Researcher: The target is a HAD-IIIA family hydrolase from Segatella copri, possibly just one domain of it, and the binder is a 91-residue minibinder.

Target sequence: MQQIKNEFKNGYKFLILDRDGVVNITKPNGYISSFSEFVFTDGFKSNIKLLSECFDRIFITTNQAGIGKGIMTENELLTLHECMLSEIKKLGGSIDKVYYSKGIDDTDKTRKPNTGMAENIKRDFPDIDFSKTIVVGDSFADRLFANRINAKFILV

Starting binder: SEEEEAARQHAIYLGLMNELLAQLEYLLGQLEARGHPDADDFAEKVGMFRLFVEEFEANEGGTMEENREWLDDFQRRFERLKAELEEALAQ

Co-folded model of the target and the binder:
């Protein structure tokens, strides 16, 4: 999180955050399908207010193959994200939009490292400049996603 | 020049990544030959390392610092996956 704050001083204006491992603690060998299983990481919880004050826009992008595999429904994910966003607001944070992929493999253009979710961000928020964007993640998929859209990557 | 130095560094790091990837491929092949129940899951993980190396190879214009960040990320995850593969083979 301190590295992200430093990059704000270097003129970065936008954040794209992975959900699992960045916003919330991961569920080993499984998918988080309800808010009762959802626990914010200490780093996110402690910093989201300041990050929201510093950056012009913050997005969440997440690969959620559990939907494509039939392990959870899209409505369960949307309900989970509504609860997540409500709690983020209570923390003083602000998320412009949450994007997710239902894809189970790389043929789905929305599944990271494919850039479909970034294309959707650009469609919804035409002022986005990926050269001034930091992608924050904990996986190879996130690093490759950042590289493909020409954004800076920060590993957490 | 700095560009020439970064290009030499990039080539060295790519060689190391390919060497480490070959180790993962070898261990995966042993796991597959035994018919291990998790072989497909491991194949997916090794596949991500393969894709990482391909993208690093294509990314010739990186600074020395950027190339180092890619290598550090690769090495940390390599050690974890190698240990997981070795543990699975020990079962």

Where does the binder sit?

Modeller: On a mostly helical patch made of the target's F140, A141, R143, L144, N147 and R148, with D138, S139 and P113 in loops and F153 and L155 in strands. No measurements stand behind these structures or outcomes; all are computed predictions.

From the binder's second helix, M48, F49 and F52 gather around target F140, while L51 and E55 lie against L144, and E55 forms a salt bridge with R148. From its third helix, W70 rests on R143, L144 and N147, D73 pairs with R143, and R77 reaches the target's D138 to F140 stretch.

Researcher: Give me a verdict on E69S: tighter, looser or the same?

Modeller: About the same, by prediction. E69, on the binder's third helix, only grazes target R143, whereas serine makes a hydrogen bond to it. The swap also removes a negative charge near that arginine, so the two effects may cancel. The starting design remains the parent, the best design so far, on which the next variant is built.

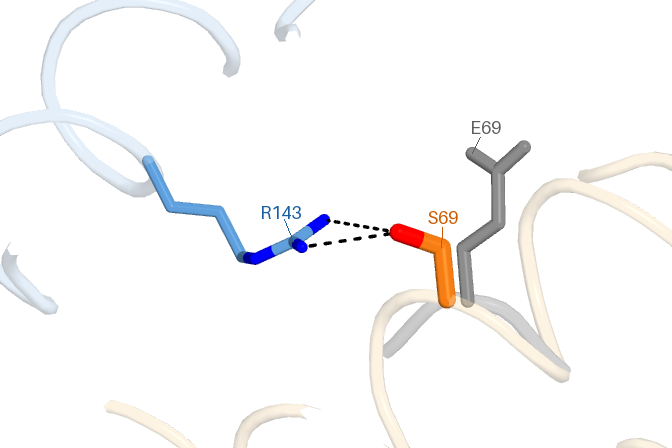
E69S beside target R143, with the old side chain in gray, the new one in orange and the target residue in blue. Dashes in these pictures mark polar contacts in a single prediction; the text follows the consensus of the predictions, so the two can differ.

Researcher: In the model, does E19F tighten or loosen the complex?

Modeller: It loosens the modelled complex. Position 19 is on the binder's first helix, and neither glutamate nor phenylalanine makes lasting contact with the target, so the contacts don't explain the loss. Trading a charge for a bulky ring might affect the binder's own fold, but that is a guess. The swap is dropped.

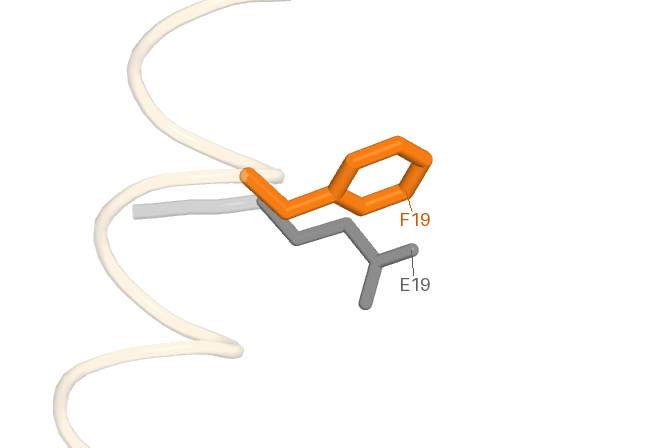
E19F, with no target residue near enough to be drawn.

Researcher: Would it be fair to say that the E69D variant outperforms the parent?

Modeller: Yes, it is predicted to bind better. Aspartate keeps the negative charge on a side chain one carbon shorter, and the glancing contact with target R143 becomes a salt bridge. That arginine now pairs with both D69 and D73 of the binder. Since glutamate has the charge without the bridge, and serine's neutral hydrogen bond brings no gain, I infer that charge and placement both count. E69D is carried forward.

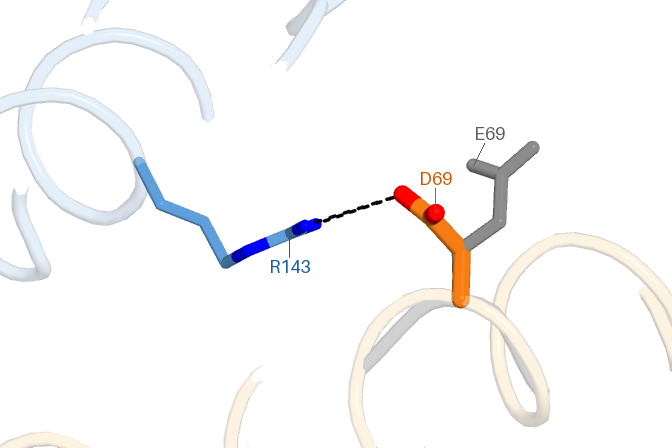
E69D and target R143.

Researcher: Gain, loss or no change from R77S?

Modeller: A predicted gain. R77, further along the third helix, hydrogen-bonds to the backbone of target D138 and lies against S139 and F140. Serine keeps only the F140 contact, so the contacts alone don't account for the improvement. Perhaps arginine's broad guanidinium group is awkward to accommodate here, at a cost greater than its hydrogen bond repays. The parent now carries D69 and S77.

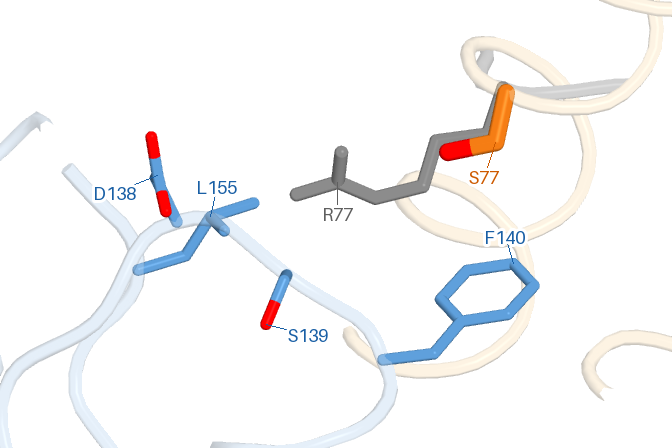
R77S with target D138, S139, F140 and L155.

Researcher: Is D73T something I'd regret ordering?

Modeller: Probably; predicted binding gets much worse. In the parent, D73 on the third helix touches target F140, R143 and L155 and forms a salt bridge with R143. Threonine still meets F140 and R143, but loses the bridge and L155. Elsewhere, binder F52 picks up L144 and binder R76 reaches L155 and the backbone of V156, while binder E55 stops leaning on R148. The additions don't compensate, which suggests the charge pair is worth more. D73 stays.

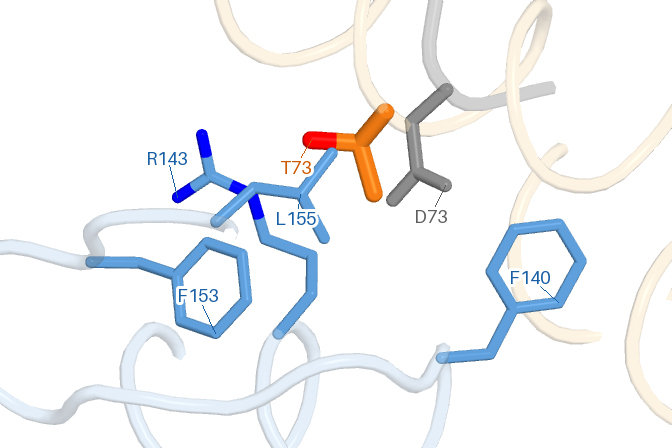
D73T with target F140, R143, F153 and L155.

Researcher: L51M: keep or toss?

Modeller: Toss; modelled binding worsens. L51, on the second helix, sits against target L144, and methionine does too. With the partner unchanged, any explanation is tentative. Leucine's compact, branched shape may fit that hydrophobic spot better than a longer, more flexible chain, which gives up more freedom when it settles.

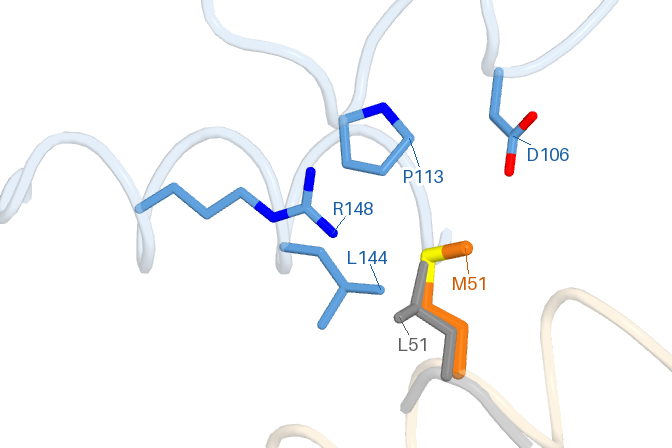
L51M with target D106, P113, L144 and R148.

Researcher: What's the verdict on D73V?

Modeller: Much looser, in the prediction. Valine keeps the contacts with target F140, R143 and L155 and adds F153, while binder F52 gains L144 and binder R76 gains L155. But valine cannot form a salt bridge, and the one from binder D69 disappears too, leaving R143 without either acidic partner. Extra hydrophobic contact seems a poor trade for that, so the parent is unchanged.

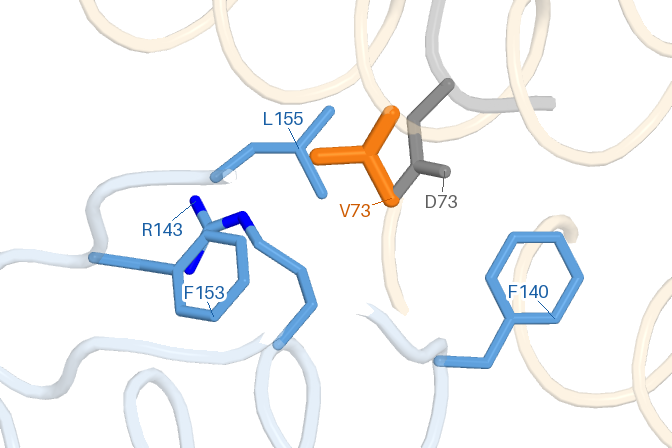
D73V with target F140, R143, F153 and L155.

Researcher: Does F49L tighten or loosen the computed complex?

Modeller: It loosens it severely. F49, on the second helix, meets target F140, one aromatic residue against another. With leucine, the model finds no reliable placement for the binder, so I can't describe new contacts. Leucine is hydrophobic too, which suggests that the size or flat face of the ring is what matters. F49 is retained.

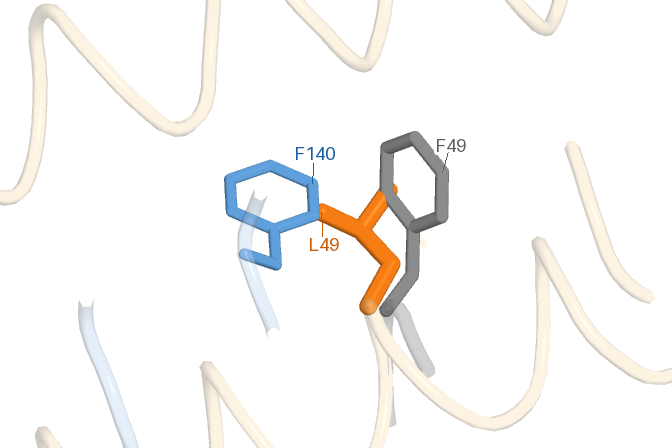
F49L and target F140.

Researcher: Does the S77K variant outperform the parent?

Modeller: It does, according to the prediction. Serine touches only target F140; lysine also lies along S139 and hydrogen-bonds to the backbone of D138. The gain comes even though binder E55 loses a hydrogen bond to N147 and its packing against R148.

Lysine restores the very contacts arginine had, yet arginine fares worse than serine, so those contacts can't be the whole story. One reading is that lysine's slimmer tip reaches the backbone without the cost of fitting a guanidinium group. The parent now has D69 and K77.

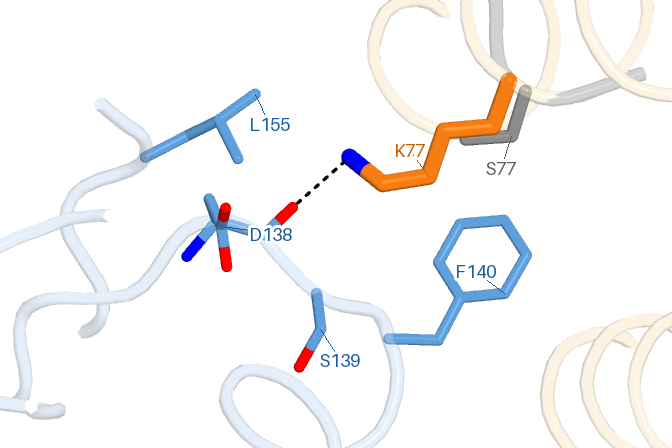
S77K with target D138, S139, F140 and L155.

Researcher: Is R68Q a gain, a loss or no change?

Modeller: Essentially no change in predicted binding. Although it is next to D69 in the third helix, neither arginine nor glutamine at 68 has a stable contact with the target. Neighbours in a helix point in different directions, so one can be part of the interface while the next is not. The parent keeps R68.

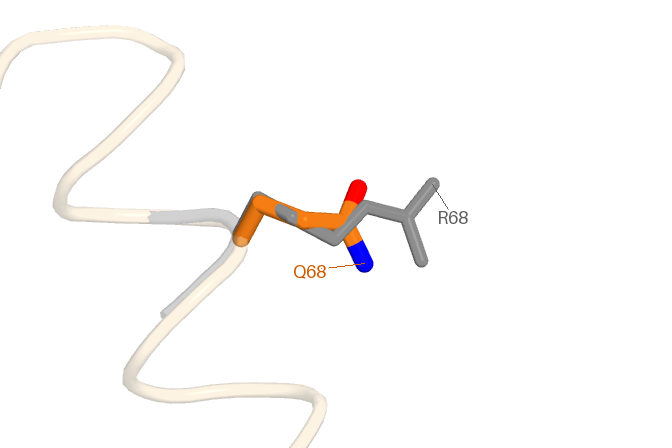
R68Q, with no target residue within drawing range.

Researcher: Would I regret ordering N59M?

Modeller: Very likely; it is predicted to bind far worse. N59 is in the loop after the binder's second helix and just brushes target N147. Methionine has no persistent target contact, and the binder docks differently. So faint a contact hardly explains so large a loss. Asparagine often supports turns through its backbone preferences and local hydrogen bonds, so it may help position the binding helices. N59 stays.

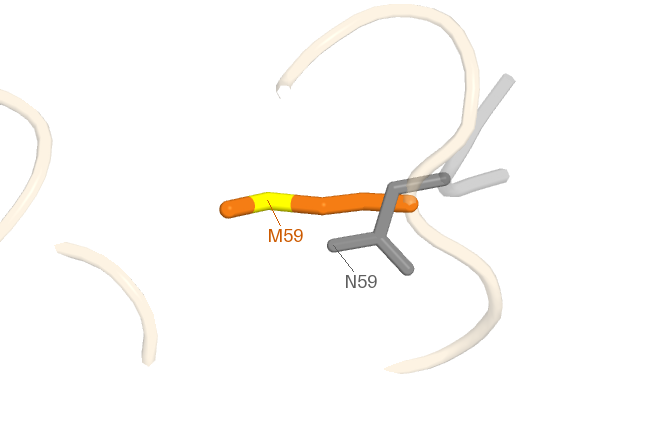
N59M, with the old binder laid onto the new pose and no target residue close enough to show.

Researcher: Keep or toss D73M?

Modeller: Toss; predicted binding falls, though less steeply than with threonine or valine. Methionine keeps target F140, R143 and L155 and extends to S139 and F153, and binder F52 gains L144. However, R143 loses its salt bridges to both positions 73 and 69. The broader packing may soften the loss, but it apparently cannot replace the charge pairing.

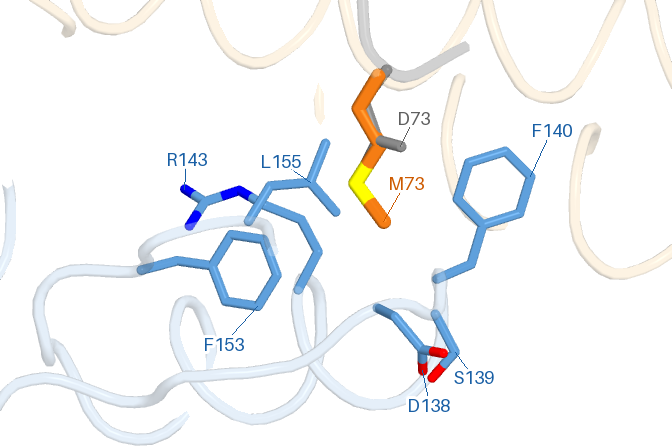
D73M with target D138, S139, F140, R143, F153 and L155.

Researcher: Tighter, looser or the same with G29A?

Modeller: Much the same in the model. Position 29 is on the first helix, and neither residue engages the target. Alanine generally suits a helix better than glycine, and binder E55 regains its hydrogen bond to N147 and its packing on R148, but no clear benefit follows. Those particular E55 contacts seem to carry little weight. The swap is not carried forward.

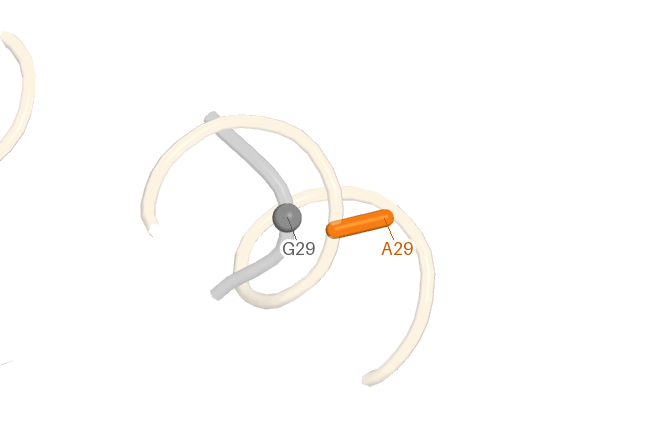
G29A, with no target residue nearby to draw.

Researcher: Does D73Q tighten or loosen the modelled complex?

Modeller: It loosens it greatly. Glutamine preserves the packing on target F140, R143 and L155, and it hydrogen-bonds to R143 and to the backbone of S139. What it lacks is the salt bridge. Threonine, valine, methionine and glutamine differ in size and polarity, but all are uncharged and all fall short. The simplest inference is that this spot needs a negative charge, so D73 remains.

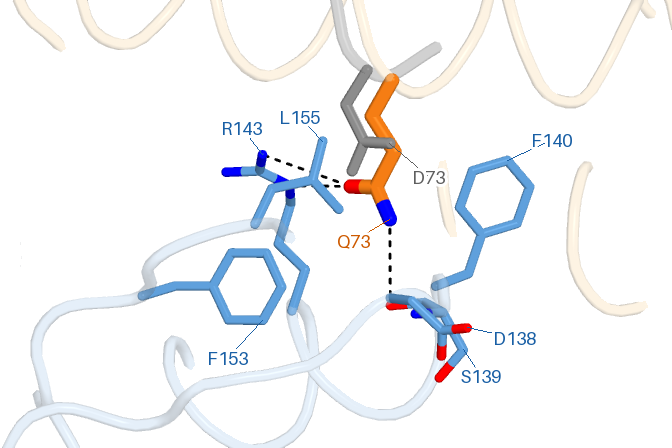
D73Q with target D138, S139, F140, R143, F153 and L155.

Researcher: Can I say that the F52M variant outperforms the parent?

Modeller: No, it is predicted to underperform by a wide margin. F52, on the second helix, lies against both target F140 and R143. With methionine, no dependable bound arrangement emerges. A rigid ring can pack against another ring and against an arginine, and a flexible chain probably cannot do both jobs as well. The parent keeps F52.

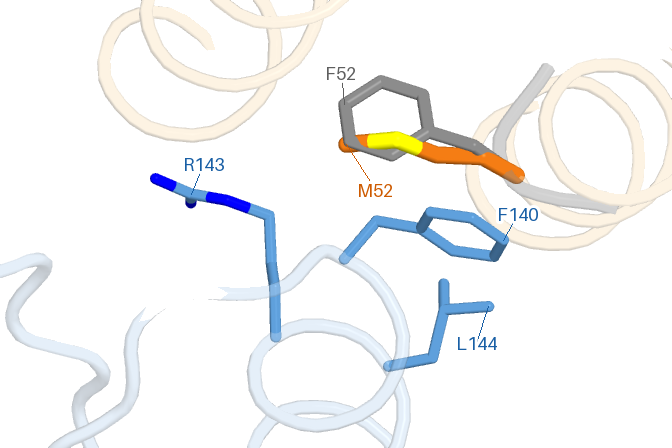
F52M with target F140, R143 and L144.

Researcher: Gain, loss or no change from F49I?

Modeller: A large predicted loss. Isoleucine still touches target F140, but the binder's neighbouring M48 loses its contact with A141. Both leucine and isoleucine fall far short here, which suggests that the aromatic ring supplies a fit that smaller branched chains can't. The swap is dropped.

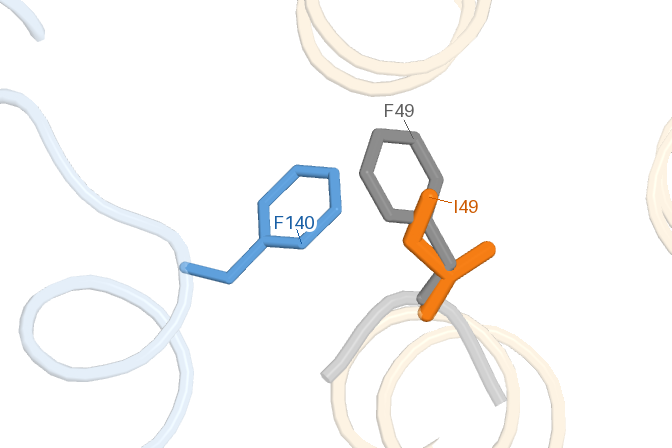
F49I and target F140.

Researcher: Which design comes out best overall?

Modeller: The starting design with E69D and R77K, the latter reached by way of serine. It is predicted to bind far better than the start, and its interface is modelled with confidence.

Final binder: SEEEEAARQHAIYLGLMNELLAQLEYLLGQLEARGHPDADDFAEKVGMFRLFVEEFEANEGGTMEENRDWLDDFQRKFERLKAELEEALAQ

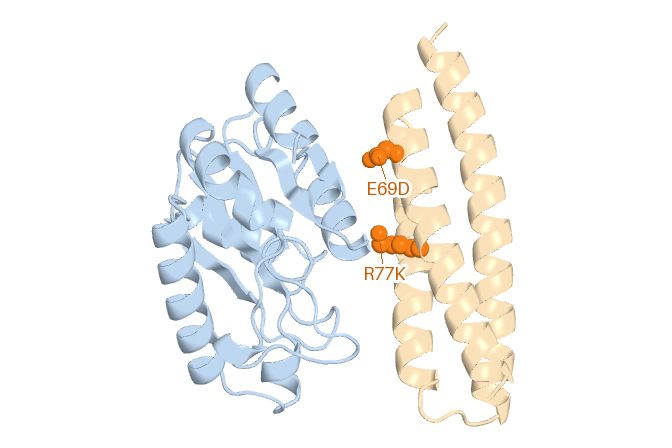
The whole final complex, with the target in pale blue, the binder in pale orange and the side chains that differ from the start as orange spheres.

Researcher: So what does this target want from a binder?

Modeller: The predictions favor aromatic packing around target F140 and acidic partners for target R143. On the binder, that means phenylalanine at 49 and 52 and aspartate at 69 and 73. Lysine does best of the residues tried at 77, where it reaches the backbone of target D138, and leucine beats methionine at 51, against target L144. Binder M48, E55 and W70 complete the interface with hydrophobic packing and a salt bridge to target R148, though no variant tests them directly.

The predictions argue against replacing either phenylalanine with an aliphatic chain, or giving up the charge at 73 for extra packing or neutral hydrogen bonds. They also favor leaving the binder's N59 and E19 alone, since a swap can hurt modelled binding even where the residue makes little or no contact with the target.